# Side-chain swaps in a nanobody against a Caulobacter MutT/nudix protein

The target is a MutT/nudix family protein from Caulobacter.

Target sequence: MTEEAQRPRVGCGAAILDAQGRLLLVKRVKAPEADHWGVPGGKLDWGEAARTCAEREIHEELGVRITAGRVLAVTDMVADDYHWVAITYAVESFEGEPLIQEAHALHEWGWFALDALPSPLTAATRDAVAALGAMLPLP

Starting nanobody, numbered sequentially along the chain: QLQLVESGGGLVQAGGSMRLSCAASGTISNYVMGWHRQAPGKQRELVAKIFGSKTNYDDSVKGRFTISRDNTKNTVYLQMNSLKVEDTAVYYCAAASVSRDEREYWGQGTQVTVSS

Backbone model:
């Protein structure tokens, strides 16, 4: 058994808001956090910048072209059987209408008001929503 | 460059109502928008903020003030009811960008004076 098989993985996603300020969420099929609602995203590839990863994964999953903005959160997801670091970006802009693009998976998805989010949420999504709520300067 | 221009301030009697408006020069849908105020001799303080449908208020104004936005008009509002003398201040519209540069934009302010 080699130690190389246990390496942290990096996930990259984004908090996409529509014109009504609703958040785009996808219900996860796979572990970790299966059956949790989360921001769209996916696994970082070798040689890829994290921001590019978020933009690529969201286009692949939903056909939406985002311009990733500031980092909202970096979330550690550590358990006995997994280790993920999730980077969640804000979105400066997006083009296109969401439609599930990956034929191998049918995901529940939707736009949710920030005061009426579905449950349970992924840890990365909880952190991203908290970060959005903390924006705007203190004196 | 986002420009913010406040209007609607003035003189009002205690117990009265007033609505402030903040016109933005561009799209505001992906900004955290807010109202701050600064009374003479005091530090500027957050009054209310809004992002999407989510609002947050300072405890001193909760139940009396309502922040709202109209993204089609690129305008943010502050409805102020049951005004008190201590609400007297210059009110500033503010925007926090979600962009990589994390810019903040501020209006020039509008005076609100509440007389007893």
């Amino acid at each position: 058994m080699t130690e190389e098989a246990q390496r942290p993985r990096v996930g990259c996603g984004a908090a996409i808001l529509d014109a009504q300020g609703r958040l785009l969420l996808v219900k996860r099929v796979k572990a970790p956090e299966a059956d949790h609602w989360g921001v769209p995203g996916g696994k970082l590839d070798w040689g890829e910048a994290a921001r590019t990863c978020a933009e690529r994964e969201i286009h692949e999953e939903l056909g939406v072209r985002i311009t990733a903005g500031r980092v909202l959160a970096v979330t550690d997801m550590v358990a006995d059987d997994y280790h993920w670091v999730a980077i969640t970006y804000a979105v400066e802009s997006f083009e296109g209408e969401p439609l599930i693009q990956e034929a191998h998976a049918l995901h529940e998805w939707g736009w949710f008001a920030l005061d009426a989010l579905p449950s349970p949420l992924t840890a990365a999504t909880r952190d991203a929503v908290a970060a959005l709520g903390a924006m705007l300067p203190l004196p | 460059q986002l420009q913010l221009v406040e209007s609607g301030g003035g003189l009002v009697q205690a117990g009265g109502s007033m609505r402030l408006s903040c016109a933005a020069s561009g799209t505001i849908s992906n900004y955290v928008m807010g109202w701050h105020r600064q009374a003479p001799g005091k530090q500027r303080e957050l009054v209310a903020k809004i992002f999407g449908s989510k609002t947050n208020y300072d405890d001193s104004v909760k139940g009396r003030f309502t922040i709202s936005r109209d993204n089609t008009k690129n305008t943010v509002y502050l409805q102020m009811n049951s005004l008190k003398v201590e609400d007297t201040a210059v009110y500033y519209c503010a925007a926090a960008s979600v962009s990589r540069d994390e810019r903040e934009y501020w209006g020039q302010g509008t005076q609100v004076t509440v007389s007893s």

All structures and binding effects described here are computed rather than measured.

## Candidate 1: S97E/V98G

Introducing S97E/V98G is predicted to lower binding relative to the starting design, our first parent. In CDR3, S97 only grazes the target, while V98 shares a main-chain hydrogen bond with target R70 and rests against target A90 and M135. The variant has no reliable placement. Glycine plausibly costs packing and loosens the loop, though the glutamate may contribute too.

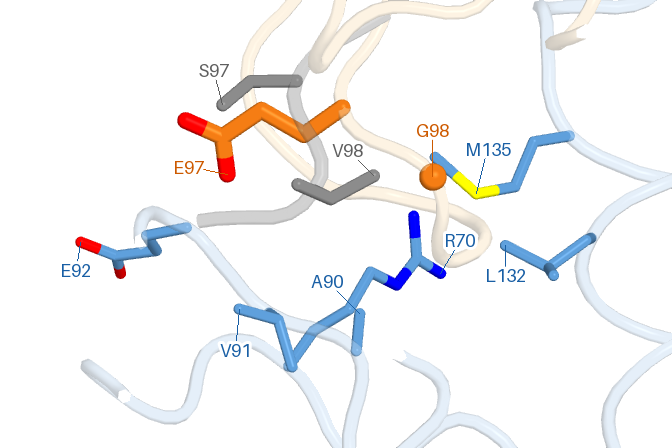
S97E/V98G overlaid on the parent's pose, with old side chains gray, new ones orange and target residues, including R70, A90 and M135, blue. Dashes in these pictures mark polar contacts in a single prediction; some don't hold up in repeat predictions, and the text doesn't count them.

## Candidate 2: N30S

The N30S variant's predicted affinity sinks below the parent's. N30, in CDR1, hydrogen-bonds to the backbone of target E92, a strand residue. Serine may be too short to reach it, and the binding geometry becomes uncertain.

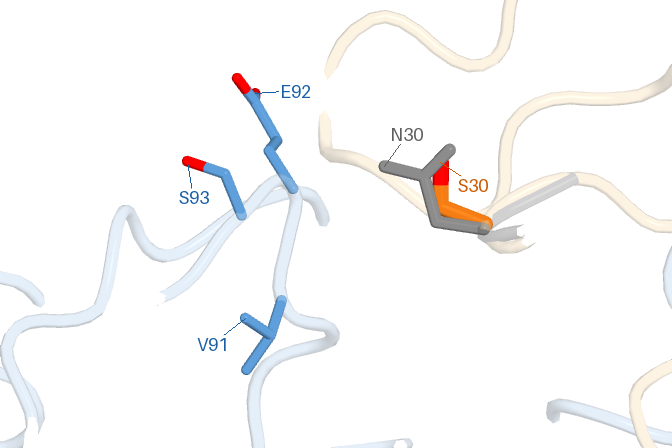
N30S overlaid on the parent's pose, beside target V91, E92 and S93.

## Candidate 3: K49V

The binder with K49V is expected to underperform the parent. K49, in CDR2, hydrogen-bonds to the backbone of target G133 and M135 and lies against target L136. Lysine suits the exposed carbonyls at a helix end, whereas valine has neither the reach nor a side-chain donor, which may be why no convincing complex emerges.

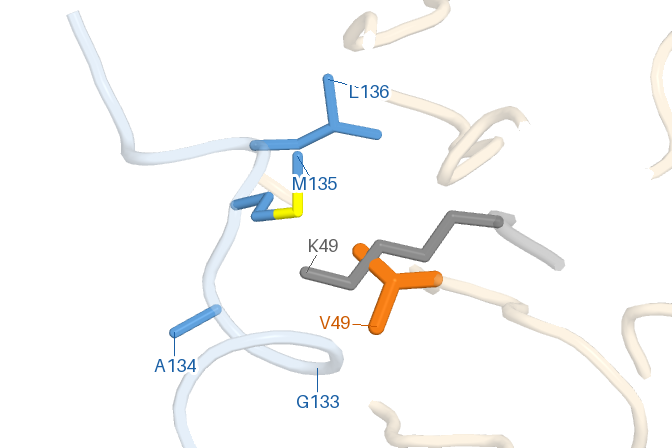
K49V beside target G133, M135 and L136.

## Candidate 4: N30E/S53G

Bottom line on N30E/S53G: poorer predicted binding, with no settled orientation. Unlike N30, glutamate cannot donate a side-chain hydrogen bond to the backbone of target E92. S53, in CDR2, only brushes the target loops around Q20 and L114, but its share of the loss cannot be separated out.

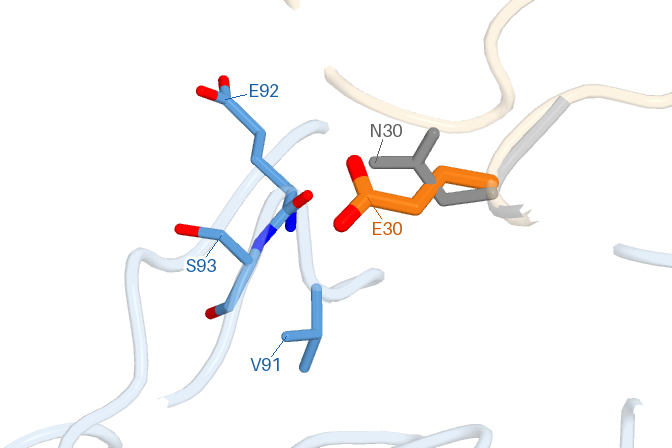
N30E overlaid on the parent's pose, near target V91, E92 and S93.

## Candidate 5: E102D

Introducing E102D is expected to lower binding. E102, in CDR3, lies against target R70 and forms a salt bridge with it. Aspartate keeps the charge but is a methylene shorter, and the variant cannot be placed reliably, suggesting that reach matters in this parent.

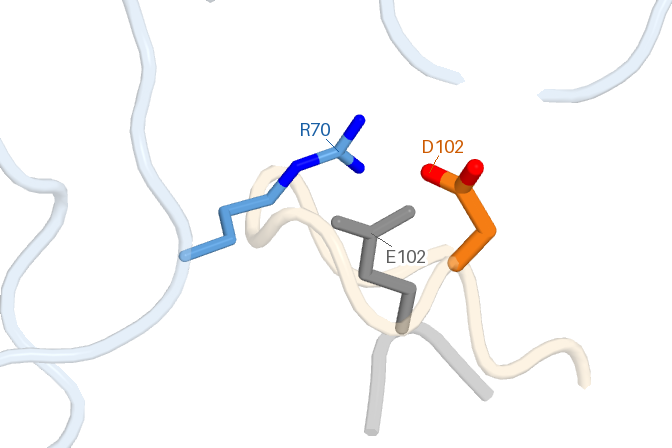
E102D overlaid on the parent's pose, next to target R70.

## Candidate 6: V32W

The V32W variant's computed affinity falls below the parent's. V32, in CDR1, sits against the target helix at M135 and L136. An indole is probably too bulky for that space, and the complex loses its defined arrangement.

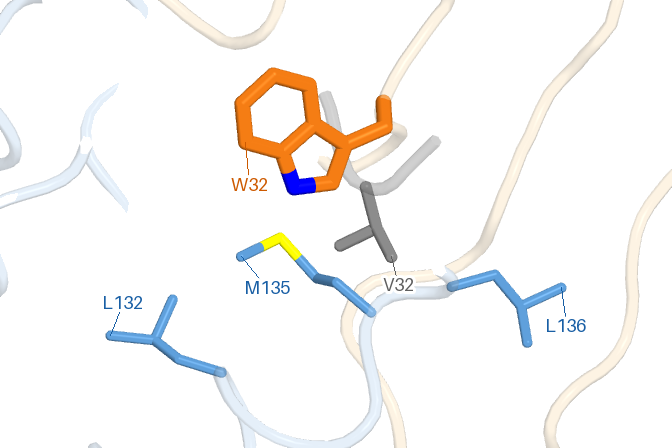
V32W with target L132, M135 and L136.

## Candidate 7: S29G/F51L

The binder with S29G/F51L is predicted to outbind the parent by a wide margin, and it becomes the new parent. Position 29, in CDR1, makes no lasting target contact as serine or glycine. In CDR2, L51 meets the same target leucines as F51 did: L17, L114 and L132.

These contacts alone do not explain the gain. Leucine may fit the aliphatic patch better than a rigid ring, or glycine may allow CDR1 a more comfortable turn; neither swap is tested alone.

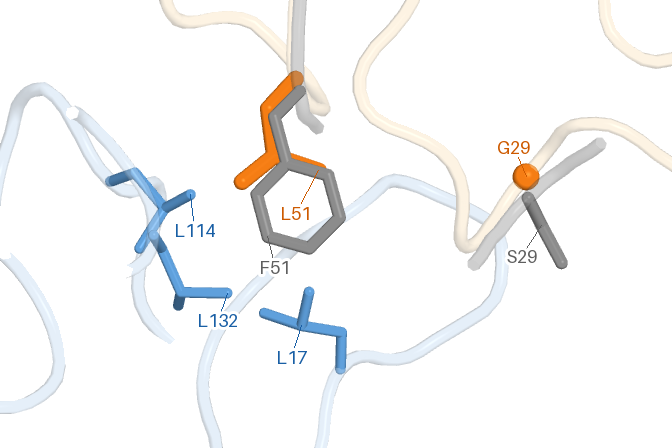
S29G/F51L with target L17, L114 and L132.

## Candidate 8: K49Y

Bottom line on K49Y: poorer modelled binding. Tyrosine leans on target G133, but the lysine's hydrogen bonds to the backbone of target G133 and M135 disappear. Ring packing apparently cannot make up for them.

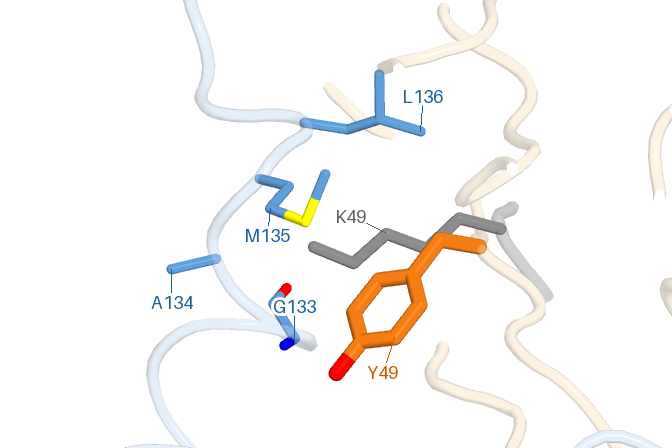
K49Y beside target G133, M135 and L136.

## Candidate 9: V98I

Introducing V98I is predicted to weaken binding. Isoleucine keeps the main-chain bond with target R70 and the contact with target M135, but loses the one with target A90. In this parent, the extra carbon seems to keep the side chain from seating between strand and helix.

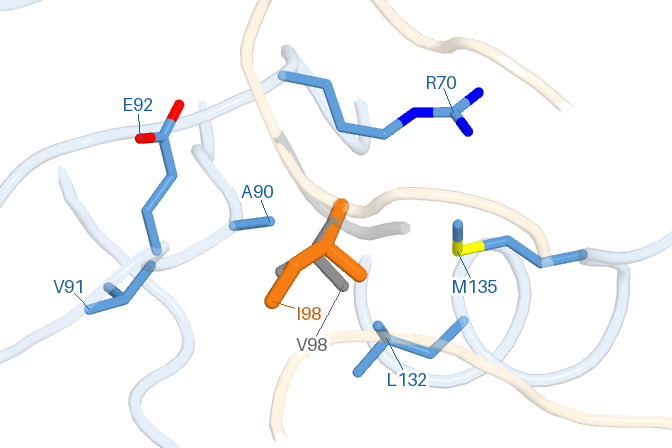
V98I among target R70, A90, L132 and M135.

## Candidate 10: S99R

The S99R variant's predicted affinity sinks far below the parent's. S99, in CDR3, tucks against target E92. Arginine could in principle pair with that glutamate, yet no credible complex results. It probably lacks room, and nearby target R70 may repel it.

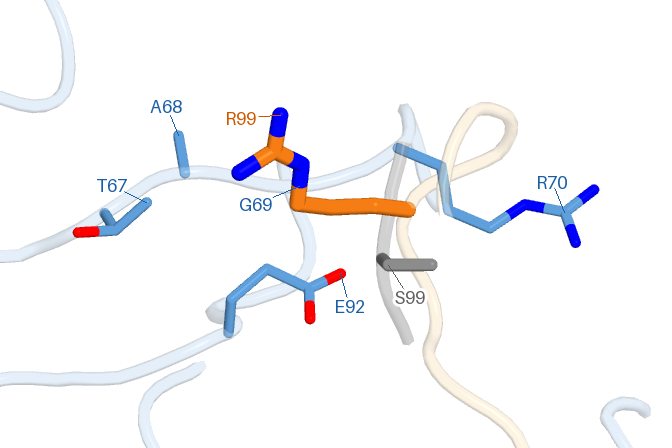
S99R near target G69, R70 and E92.

## Candidate 11: K49Y/R100Q

The binder with K49Y/R100Q is expected to fall far short of the parent, and its position on the target is unresolved. Tyrosine again removes the amine that bonds to the target helix. R100, in CDR3, lies against target R51 and G69 and bonds through its backbone to target E92.

Glutamine would relieve the like-charge encounter with target R51, yet the pair fares worse than K49Y alone. The arginine's packing may outweigh that repulsion, at least alongside Y49.

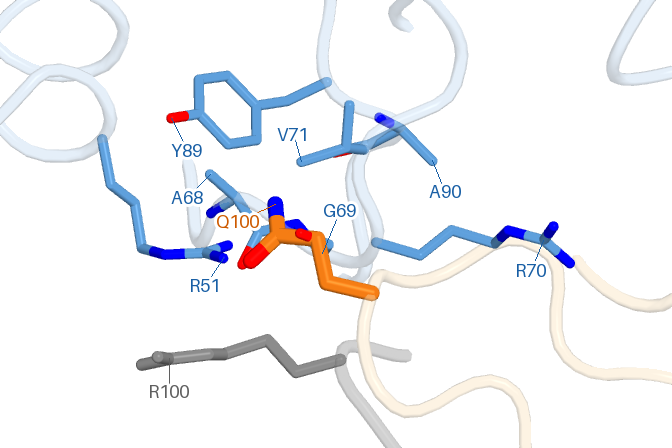
R100Q overlaid on the parent's pose, near target R51, G69 and R70.

## Candidate 12: K54L

Bottom line on K54L: greatly improved predicted binding, so it joins S29G/F51L in the parent. K54, in CDR2, touches target L114; leucine keeps that contact and adds target D115. A nonpolar side chain is plausibly a better partner for the target leucine.

CDR3 adjusts too. The main-chain pairing with target R70 passes from V98 to S99, although the V98 backbone still hydrogen-bonds to that arginine. V98 trades target A90 for target L132, and binder A96 leaves target M135. Some of the gain may come from this reseating.

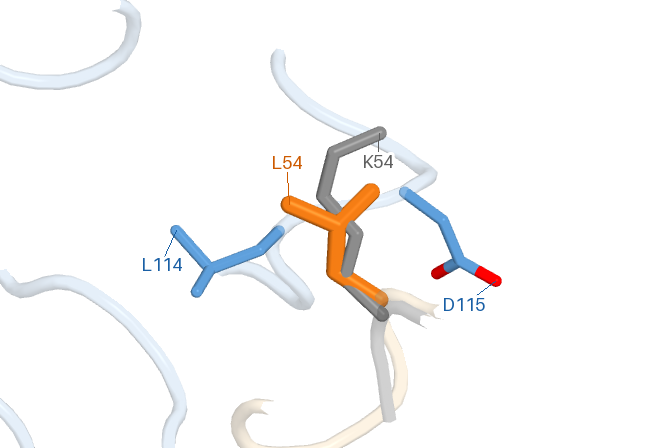
K54L beside target L114 and D115.

## Candidate 13: S99A

Introducing S99A is predicted to raise binding, and the swap is carried forward. Alanine retains the main-chain bond with target R70 and the packing against target A90, V91 and E92. With the partners unchanged, the likely benefit is no longer having to bury a hydroxyl. A snug site would also account for arginine's poor showing.

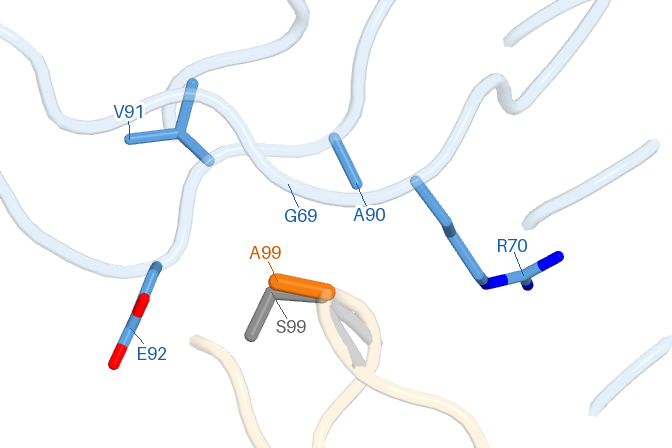
S99A with target R70, A90, V91 and E92.

## Candidate 14: V98I

The V98I variant's computed affinity stays about level with the parent's, and valine is retained. Isoleucine preserves the contacts with target R70, L132 and M135 and adds target L17 and A90, while binder N30 loses its contact with target L17. These changes may cancel. The same swap was unfavorable in candidate 9, so the reseated CDR3 seems more tolerant of bulk here.

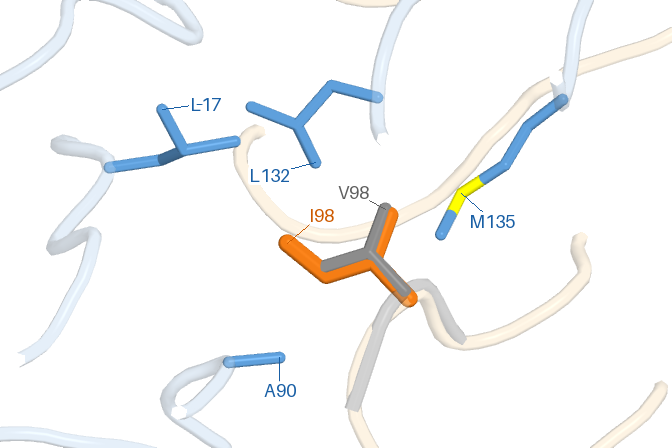
V98I among target L17, A90, L132 and M135.

## Candidate 15: T27N/A99R

The binder with T27N/A99R is predicted to underperform the parent severely, with no dependable binding mode. T27, in CDR1, touches target A19, while A99 fits against the target strands at R70 and A90 through E92. Crowding by arginine is the natural suspect given S99R, although T27N may add to the loss.

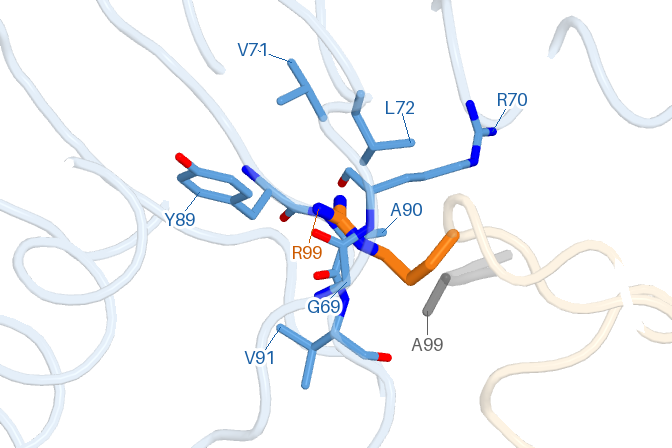
A99R overlaid on the parent's pose, near target R70, A90 and V91.

## Candidate 16: T27Q

Bottom line on T27Q: predicted binding is essentially unaffected, and the parent keeps threonine. Both side chains rest against target A19, suggesting that this loop contact is undemanding about length and branching.

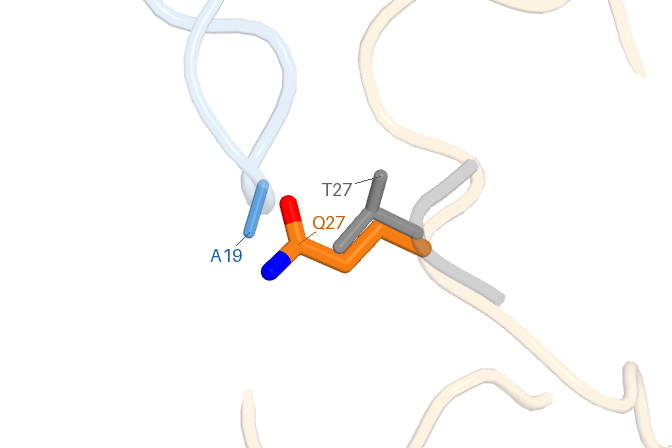
T27Q beside target A19.

## Candidate 17: K49F

Introducing K49F is expected to lower binding sharply. In this parent, K49 hydrogen-bonds to the backbone of target M135 and P137 and runs along target L136 and L138. Phenylalanine offers only packing, against target G133 and L136, and the nanobody shifts.

Binder V32 and A96 gain contact with target L136, and V98 regains its main-chain pairing with target R70. However, N30 loses target L17 and its bonds to the backbone of target V91 and E92. Removing one polar anchor appears to dislodge another.

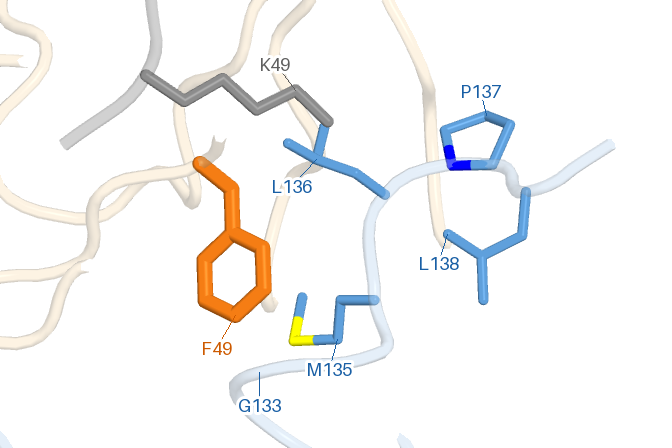
K49F with target G133, M135, L136, P137 and L138.

## The final design: S29G/F51L/K54L/S99A

Candidate 13 ranks best overall, with predicted binding far better than the starting design's and a confidently modelled interface.

Final sequence: QLQLVESGGGLVQAGGSMRLSCAASGTIGNYVMGWHRQAPGKQRELVAKILGSLTNYDDSVKGRFTISRDNTKNTVYLQMNSLKVEDTAVYYCAAASVARDEREYWGQGTQVTVSS

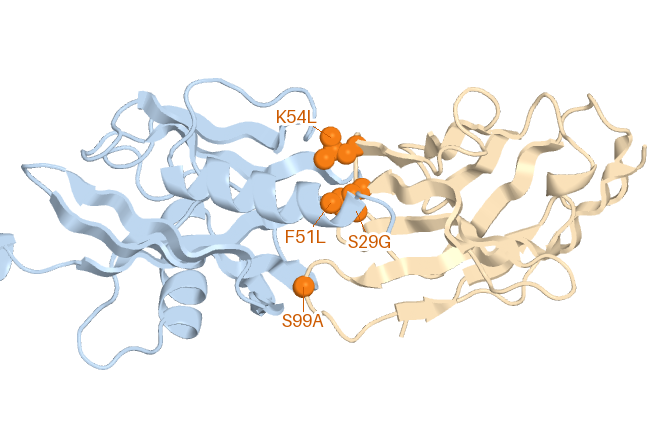
The whole final complex, with the target pale blue, the binder pale orange and the side chains that differ from the start as orange spheres.

## What this target wants from a binder

The predictions favor aliphatic side chains on the target's nonpolar patch: binder L51 and L54 around target L114 and L136, V98 against target L132 and M135, and V32 against target M135. The evidence for L51 remains tied to G29. At binder position 99 they favor alanine, small enough to lie against the target strands while its main chain pairs with target R70.

Around that core, they favor donors that reach the target backbone, especially binder N30 at target V91 and E92, and binder K49 at the helix end. Binder S53, N56 and R69 make further bonds to the target backbone in the final model, while binder R100 and D101 form salt bridges with target E92 and R70, respectively, though no swap isolates these contributions.

The predictions argue against valine or aromatics at binder position 49, serine at 30, tryptophan at 32, arginine at 99 and, in the starting design, a shorter acid at 102. Position 27 tolerates glutamine, while tolerance for isoleucine at 98 appears to depend on how CDR3 is seated.